# Designing a nanobody against NIF3

The target is NGG1p interacting factor NIF3 from the Cyanobacteriota/Melainabacteria group, possibly a single domain of it: MTKQRNYKLVVFVPQSHLELVRIALCKAGAGQIGKKYDNCTFMSPGIGTFQPLKGVKPFLGRQGKIERVGEARLETIVPANKIKKIIAAMKKVHPYEEAAYDVYKLENY

The starting binder is a nanobody, numbered sequentially along its chain: QVQLVESGGGLVQPGRSLRLSCAASGYISDDDLMAWYRQAPGKQRELVASILLGSATYYADSVKGRFTISRDNGKNTVYLQMNSLKPEDTAVYYCNVNSKSYWGQGTQVTVSS

Co-folded model of the target and the binder:
């Protein structure tokens, strides 16, 4: 029996879009554990920082100023064969031009 | 490619209602996020309301209980019912699909005595 390879997807998302992004990820196939649990995510509140550079029209903030924004670290498990679909679904909903997200390979134990 | 056309804006007295409509041309699926934003002069554009899958909604605190977003089944149209309008609701209202991807040209709402 071959186990499906999984990734950890981490998305940094402002509170205004947190629930919308969560729904989009899980609808696209994220957050399934052992075919027994669905919609499995974890959220941690936090403060993101960024500084828009010259020539950027940011969703938040001003050019050249360090901004602080309340946001969540939203993380979930993702099957490897769905990672592209899930990332695309996230980007449709995420408010930033360049969404901050990371993909980590998970070991199978 | 999607084009968005807003309508329904106007000048109204405080306490009155308006219904905004946004018609989308092109392909819009149920998985697309449809939203209303607004921008008052000298202020940043802010999210007012959004709807995903026809049922998952978000409302800004300033409009909760007064505004209702909805999407017409079988049509590419999203609505914003705005009740109990206040002068603070004065802004250009923009329709949006997929957060940053597609924007309409806006419709002016002015709430003034």
């Amino acid at each position: 029996m071959t186990k499906q390879r999984n990734y950890k997807l981490v998305v940094f998302v402002p509170q205004s879009h947190l629930e919308l992004v969560r729904i989009a990820l899980c609808k696209a196939g994220a957050g399934q554990i052992g075919k027994k649990y669905d919609n499995c995510t974890f959220m941690s509140p936090g403060i993101g920082t960024f500084q828009p550079l010259k020539g950027v029209k940011p969703f938040l903030g001003r050019q050249g100023k360090i901004e602080r924004v309340g946001e969540a670290r939203l993380e979930t498990i993702v099957p490897a064969n769905k990672i592209k679909k899930i990332i695309a679904a996230m980007k449709k909903v995420h408010p930033y031009e360049e969404a901050a997200y990371d993909v980590y390979k998970l070991e199978n134990y | 490619q999607v084009q968005l056309v807003e309508s329904g804006g106007g000048l109204v007295q405080p306490g009155r209602s308006l219904r905004l409509s946004c018609a989308a041309s092109g392909y819009i699926s149920d998985d697309d996020l449809m939203a209303w934003y607004r921008q008052a002069p000298g202020k940043q554009r802010e999210l007012v309301a959004s709807i995903l899958l026809g049922s998952a909604t978000y409302y800004a605190d300033s409009v909760k209980g007064r505004f209702t977003i909805s999407r017409d089944n079988g049509k590419n149209t999203v609505y914003l019912q705005m009740n109990s309008l206040k002068p603070e609701d004065t802004a250009v209202y923009y329709c949006n699909v997929n957060s940053k991807s597609y924007w309409g040209q806006g419709t002016q709402v002015t709430v003034s005595s």

All structures and effects on binding described here are computed predictions, not laboratory measurements.

## CDR2 and CDR3 at the target's helices and adjoining loop

Swap in L53Y, in CDR2, and the nanobody ends up a stronger predicted binder. The starting design has no reliable docked arrangement, whereas this candidate settles with Y53 against the target's I23 and K27. A tyrosine ring can cover both a hydrophobic side chain and the hydrocarbon stem of a lysine, though without a starting pose we cannot tell whether these contacts cause the gain. This candidate becomes the baseline, the design on which further edits are made.

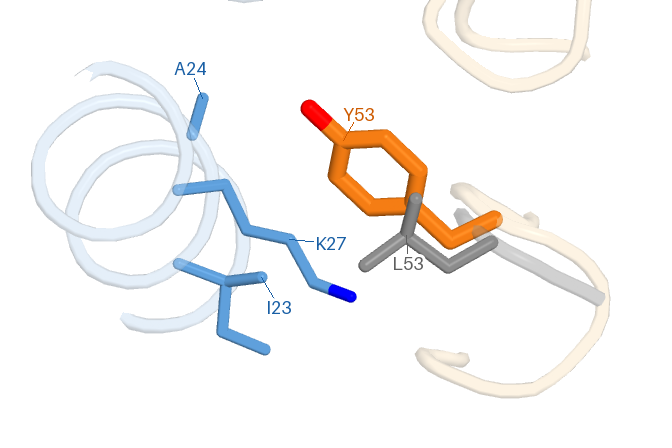
L53Y near the target's I23, A24 and K27, with the old side chain gray, the new one orange and target residues blue. Dashes in these pictures mark polar contacts in a single prediction; the text follows the consensus of the predictions, so the two can differ.

Carrying L52I, next door in CDR2, the binder forms a predicted interaction that is weaker than the baseline's. L52 rests on the target's L20 and V93, and with isoleucine the complex can no longer be placed with confidence. These side chains are equal in size, but isoleucine branches closer to the backbone, so shape probably matters here. L52 stays.

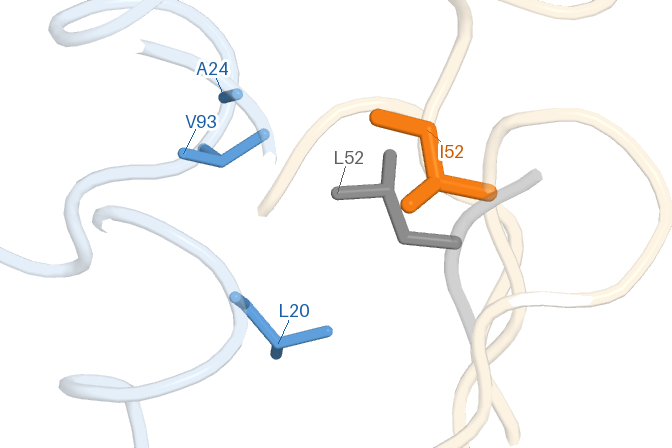
L52I with the target's L20, A24 and V93.

Predicted binding, given K100E in CDR3, drops. K100 hydrogen-bonds to the backbone of the target's K91 and H94 and lies along its P95, Y96 and E97, while the glutamate candidate has no dependable pose. Glutamate cannot donate hydrogen bonds as lysine does, and it may also be repelled by the target's E97. The edit is set aside.

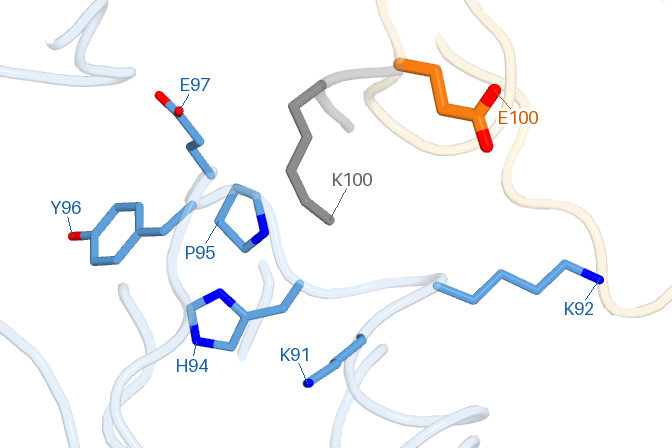
K100E beside the target's K91, K92 and H94 through E97.

Swap in L52V and the nanobody ends up a much weaker binder in the prediction. The leucine's contacts with the target's L20 and V93 give way to an uncertain pose. Valine branches early like isoleucine and is also shorter, so it plausibly fills the space even less well. The baseline keeps leucine.

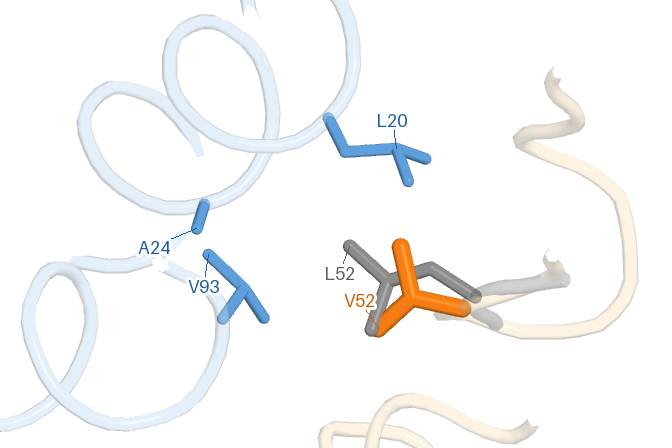
L52V with the target's L20, A24 and V93.

## Positions 33 and 55 in CDR1 and CDR2

Carrying L33A, in CDR1, the binder forms a computed interaction that is stronger than the baseline's. L33 lies against the target's L20 and V93, whereas alanine only grazes V93.

The surrounding interface shifts too. In the binder's framework, Y37 gains a hydrogen bond to the target's H17, and L47 comes to rest on that same histidine. The binder's D31 trades its salt bridge with the target's K92 for a hydrogen bond made through its own backbone. Meanwhile, binder L52 leaves target V93, and binder Y53 leaves target I23. The likely lesson is that a side chain can touch the target and still obstruct a better overall fit. L33A joins L53Y in the baseline.

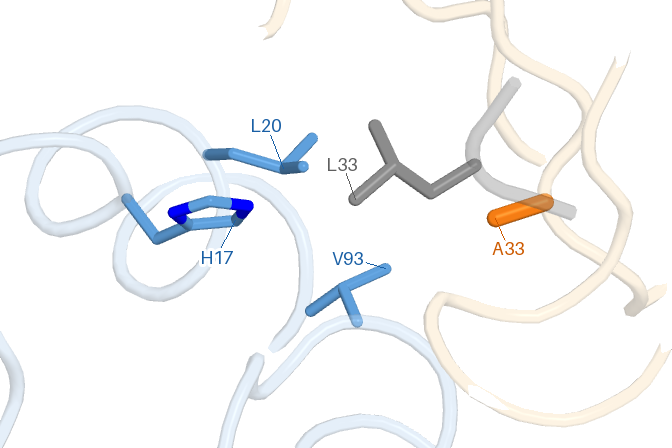
L33A with the target's H17, L20 and V93.

Modelled binding, given S55D in CDR2, rises sharply. Neither serine nor aspartate holds a lasting contact with the target here. Elsewhere, the binder's A33 now sits against the target's K92, but its D32 loses a salt bridge to that lysine, and its K100 loses its hydrogen bonds to the target backbone at K91 and H94.

These contacts do not explain so large a gain. Aspartate might influence the shape of CDR2 or add long-range attraction to the target's lysines, but both ideas are conjecture. S55D is carried forward into the baseline.

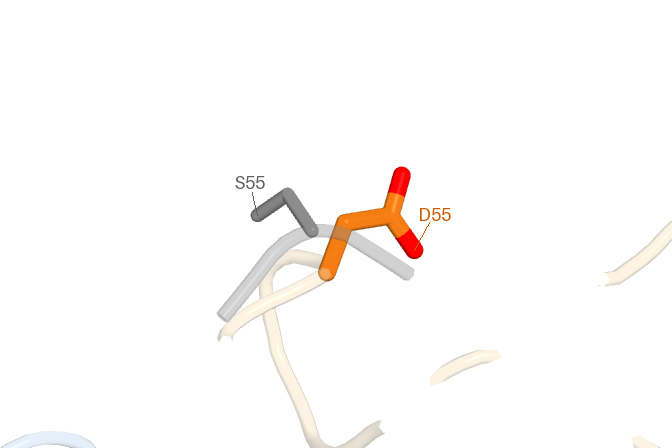
S55D, with no target residue close enough to be drawn.

## Along the target helix from E19 to A24

Swap in Y58R, in CDR2, and the nanobody ends up a far weaker predicted binder. Y58 lies across the target's E19, L20 and I23, and the arginine candidate finds no convincing pose. Pairing arginine with E19 might look attractive, but the rest of this patch is hydrophobic and probably suits a long, charged side chain poorly. Y58 is retained.

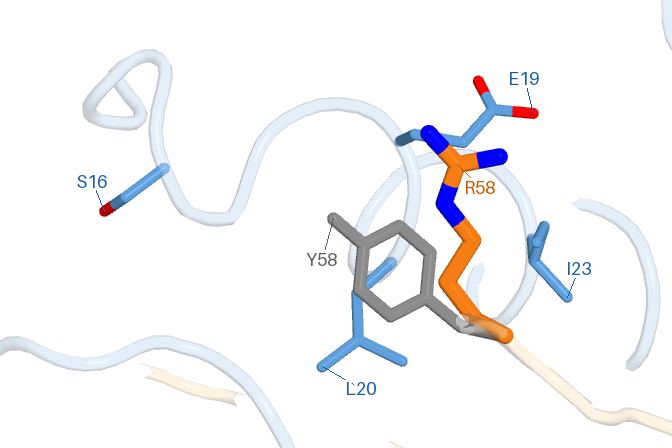
Y58R laid onto the baseline's pose, with the target's S16, E19, L20 and I23.

Carrying L52R, the binder forms a modelled interaction that is much weaker than the baseline's. In the current baseline, L52 nestles against the target's L20, I23 and A24, while arginine leaves the docking unresolved. Burying a charged group among these nonpolar residues would cost it its surrounding water with little in return. The edit is not kept.

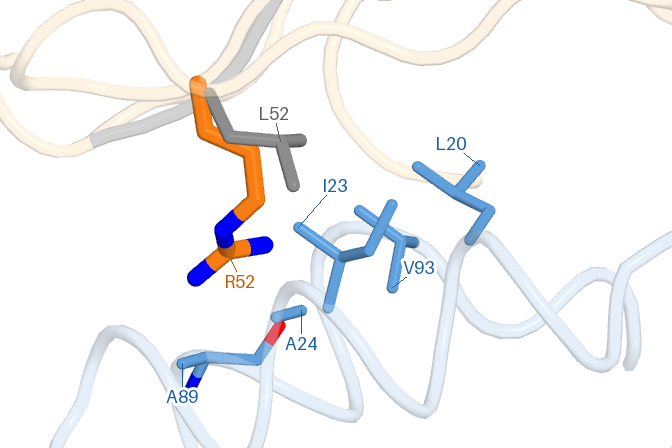
L52R laid onto the baseline's pose, with the target's L20, I23, A24, A89 and V93.

Predicted binding, given Y58F, stays about level. Phenylalanine still lies on the target's E19 and L20 but lacks the tyrosine's contact with I23. Since the edit removes only a hydroxyl group, neither that group nor the I23 contact appears to contribute much. With no clear gain, the baseline keeps tyrosine.

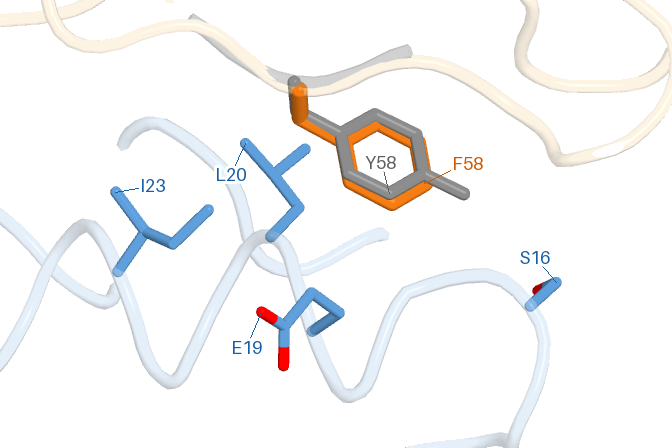
Y58F with the target's S16, E19, L20 and I23.

## CDR3 and CDR2 around the target's V93 and L20

Swap in S99D, in CDR3, and the nanobody ends up a weaker binder by prediction. S99 makes a backbone-to-backbone hydrogen bond with the target's K92, touches its V93, and hydrogen-bonds to the backbone of its H94. Aspartate preserves only the V93 contact, and the binder's Y53 also comes away from the target's K27.

A serine hydroxyl can donate a hydrogen bond to a backbone carbonyl, which a charged aspartate cannot do. That mismatch may nudge CDR3 far enough to break the backbone pairing as well. S99 stays.

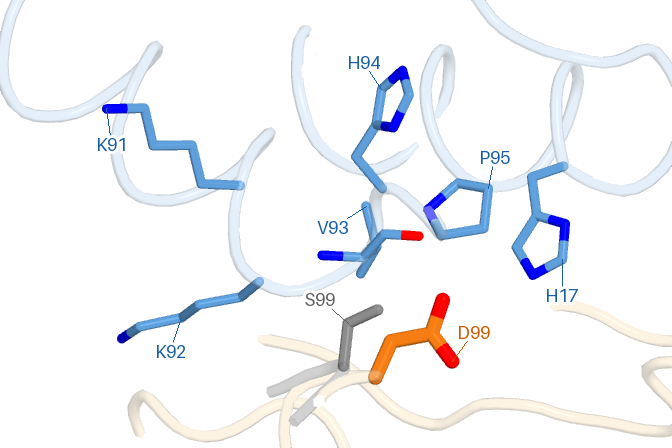
S99D with the target's H17 and K91 through P95.

Carrying L52W, the binder forms a predicted interaction that is far weaker than the baseline's. Where leucine fits against the target's L20, I23 and A24, tryptophan yields no trustworthy pose. Its double ring is probably too bulky. Taken with isoleucine, valine and arginine, this suggests that the site selects for leucine's size and shape as well as its hydrophobicity, and the baseline is unchanged.

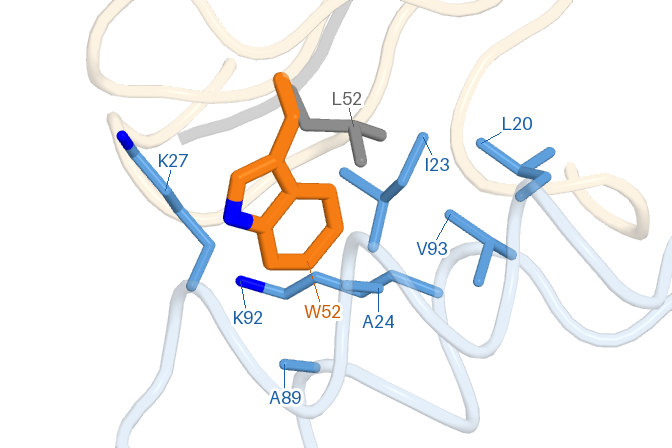
L52W laid onto the baseline's pose, with target residues including L20, I23, A24 and V93.

Computed binding, given Y58T, stays roughly level. Threonine keeps the contacts with the target's E19 and L20 and gives up I23, which the binder's A56 now touches. The binder's D31 and D32 gain salt bridges to the target's K92, while the D31 backbone hydrogen bond and the A33 contact with that lysine disappear. Binder L47 also loses touch with target L20.

These gains and losses seem to cancel. Position 58 apparently does not need a ring, and what its tolerated residues share is a lack of charge. Y58 remains in the baseline.

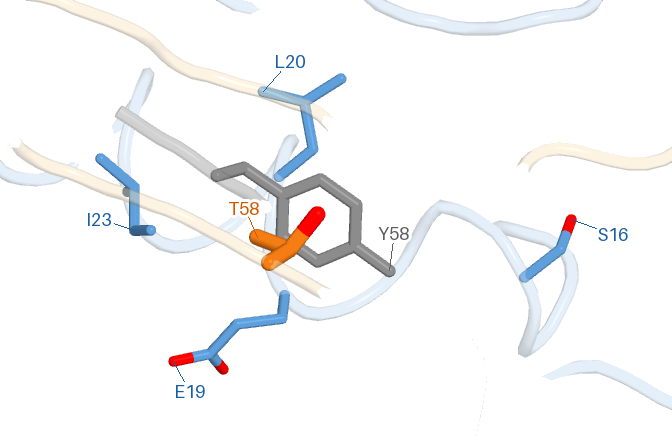
Y58T with the target's S16, E19, L20 and I23.

## Around the target's K92

Swap in N98L, in CDR3, and the nanobody ends up a much weaker predicted binder. N98 sits against the target's K92, and with leucine no pose can be assigned confidently. That contact alone does not account for the size of the loss. The polar amide may suit the lysine's surroundings or help hold CDR3 in shape, neither of which leucine would reproduce. N98 is kept.

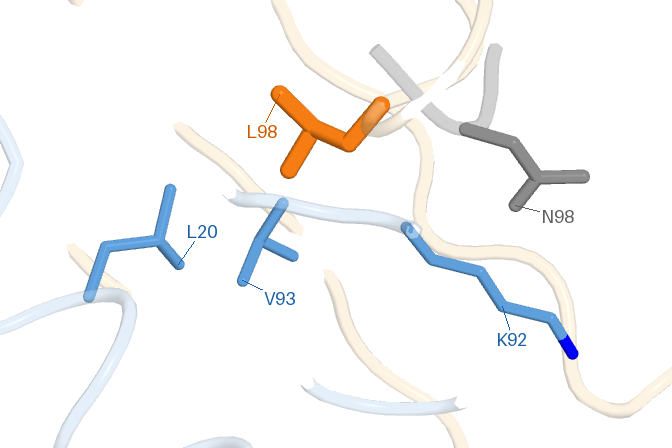
N98L laid onto the baseline's pose, with the target's L20, K92 and V93.

Carrying A33Y, the binder forms a computed interaction that is far weaker than the baseline's. A33 tucks against the target's K92, whereas the tyrosine candidate has no settled binding arrangement. This agrees with the earlier gain from trimming leucine to alanine: the proteins probably need to approach closely here, leaving little room for bulk. Alanine stays.

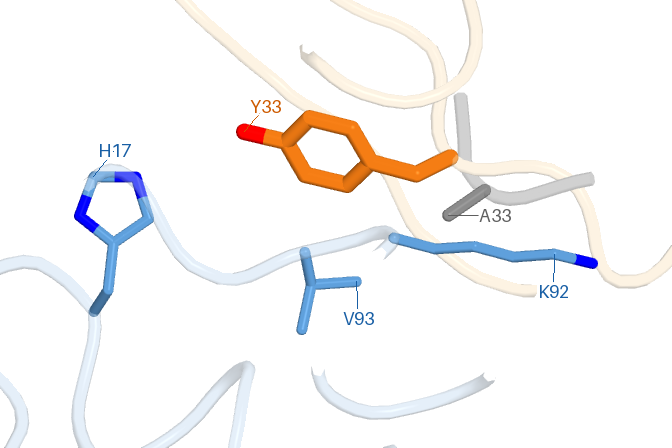
A33Y with the target's H17, K92 and V93.

Predicted binding, given D31Y in CDR1, drops steeply. D31 hydrogen-bonds to the target's K92 through its own backbone, and tyrosine leaves the pose in doubt. Tyrosine has the same backbone atoms, so the cause is presumably indirect. The ring may disturb CDR1, or removing the negative charge may reduce attraction to the lysine. The edit is set aside.

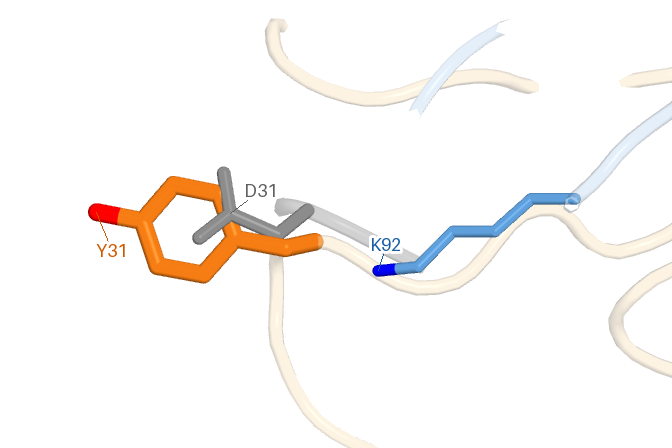
D31Y beside the target's K92.

## The target's K27 and K92

Swap in Y53P and the nanobody is predicted to bind much like the baseline. Y53 leans on the target's K27, while proline makes no persistent contact with the target. The tyrosine's contact therefore seems dispensable in this baseline, despite the early gain from L53Y. Proline may compensate by stiffening CDR2, though the contacts cannot show that. Y53 is retained.

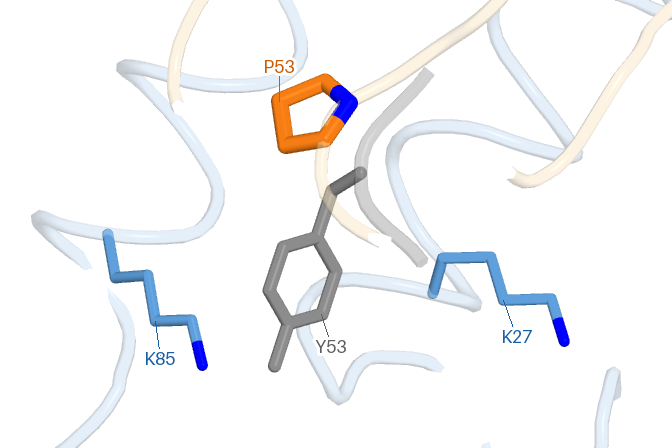
Y53P with the target's K27 and K85.

Carrying Y53D, the binder forms a modelled interaction that is weaker than the baseline's. Aspartate only brushes the target's K27, where tyrosine lay against it, and forms no salt bridge there. At the target's K92, the binder's D31 gains a salt bridge while its A33 loses contact.

Because proline is tolerated without touching K27, lost packing is an incomplete explanation. An unpaired charge, close to the binder's own D55, may be the added cost. The baseline stands.

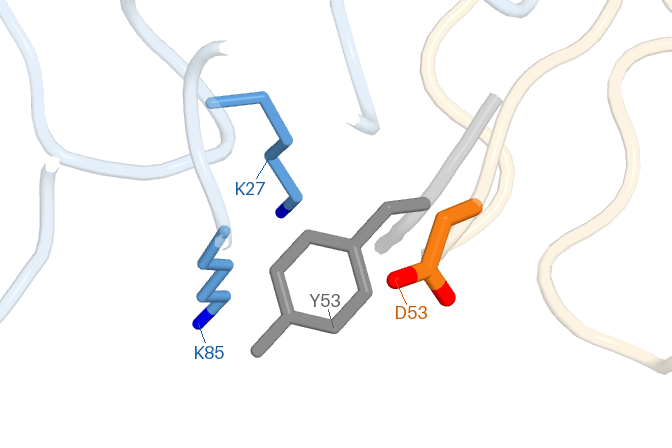
Y53D with the target's K27 and K85.

Expected binding, given D31E, stays about level. Glutamate makes the same backbone hydrogen bond to the target's K92 as aspartate does. Set beside D31Y, this suggests that an acidic side chain suits the position and that a little extra length is harmless. The baseline keeps D31.

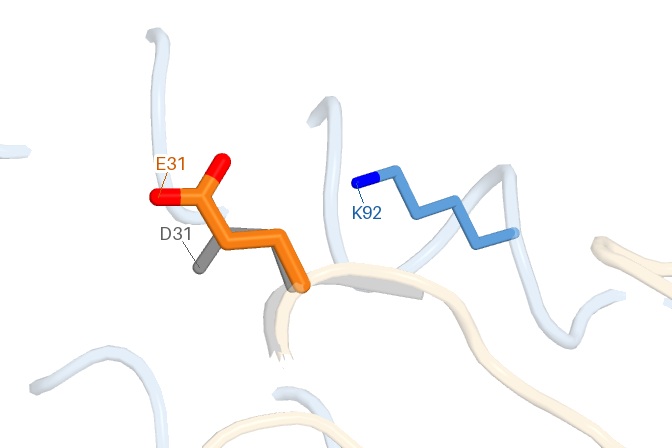
D31E beside the target's K92.

## What this target wants from a binder

The best design overall carries L33A/L53Y/S55D. It is predicted to bind far better than the starting nanobody, with moderate confidence in its modelled interface.

Its sequence is: QVQLVESGGGLVQPGRSLRLSCAASGYISDDDAMAWYRQAPGKQRELVASILYGDATYYADSVKGRFTISRDNGKNTVYLQMNSLKPEDTAVYYCNVNSKSYWGQGTQVTVSS

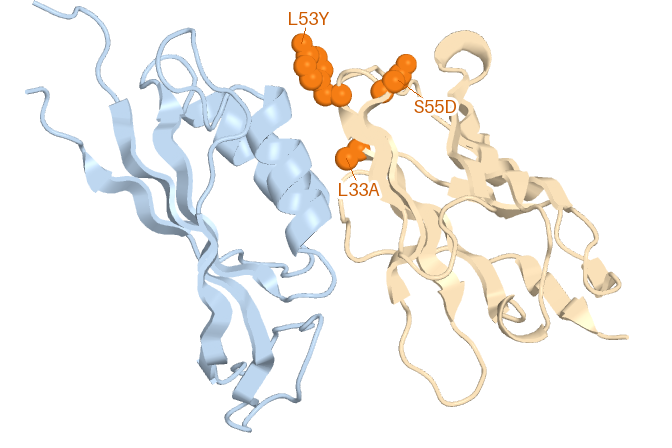
The final complex, with the target pale blue, the binder pale orange and the side chains that differ from the start shown as orange spheres.

The predictions favor a binder that covers the target helix around L20, I23 and A24 with CDR2. Binder position 52 is demanding, preferring leucine to every replacement tried. Position 58 accepts uncharged tyrosine, phenylalanine or threonine, and position 53, by the target's K27, accepts tyrosine or proline. Aspartate is strongly favored over serine at 55, although it makes no steady contact. The binder's Y37, L47, S50 and A56 extend the interface from the target's H17 to K27, but their importance is untested.

Around the target's K92, V93 and H94, the predictions favor close approach and hydrogen bonds involving backbone atoms. That means an acidic residue at binder position 31, a small alanine at 33, a polar asparagine at 98 and a hydrogen-bond-donating serine at 99.

They disfavor bulk at binder positions 31, 33 and 52, early branching at 52, arginine at 52 or 58, leucine at 98, and aspartate at 53 or 99. Glutamate at 100 is also disfavored, though it was tried only while K100 still bonded to the target. An opposite charge nearby on the target is not, by itself, a good reason to add a charged side chain.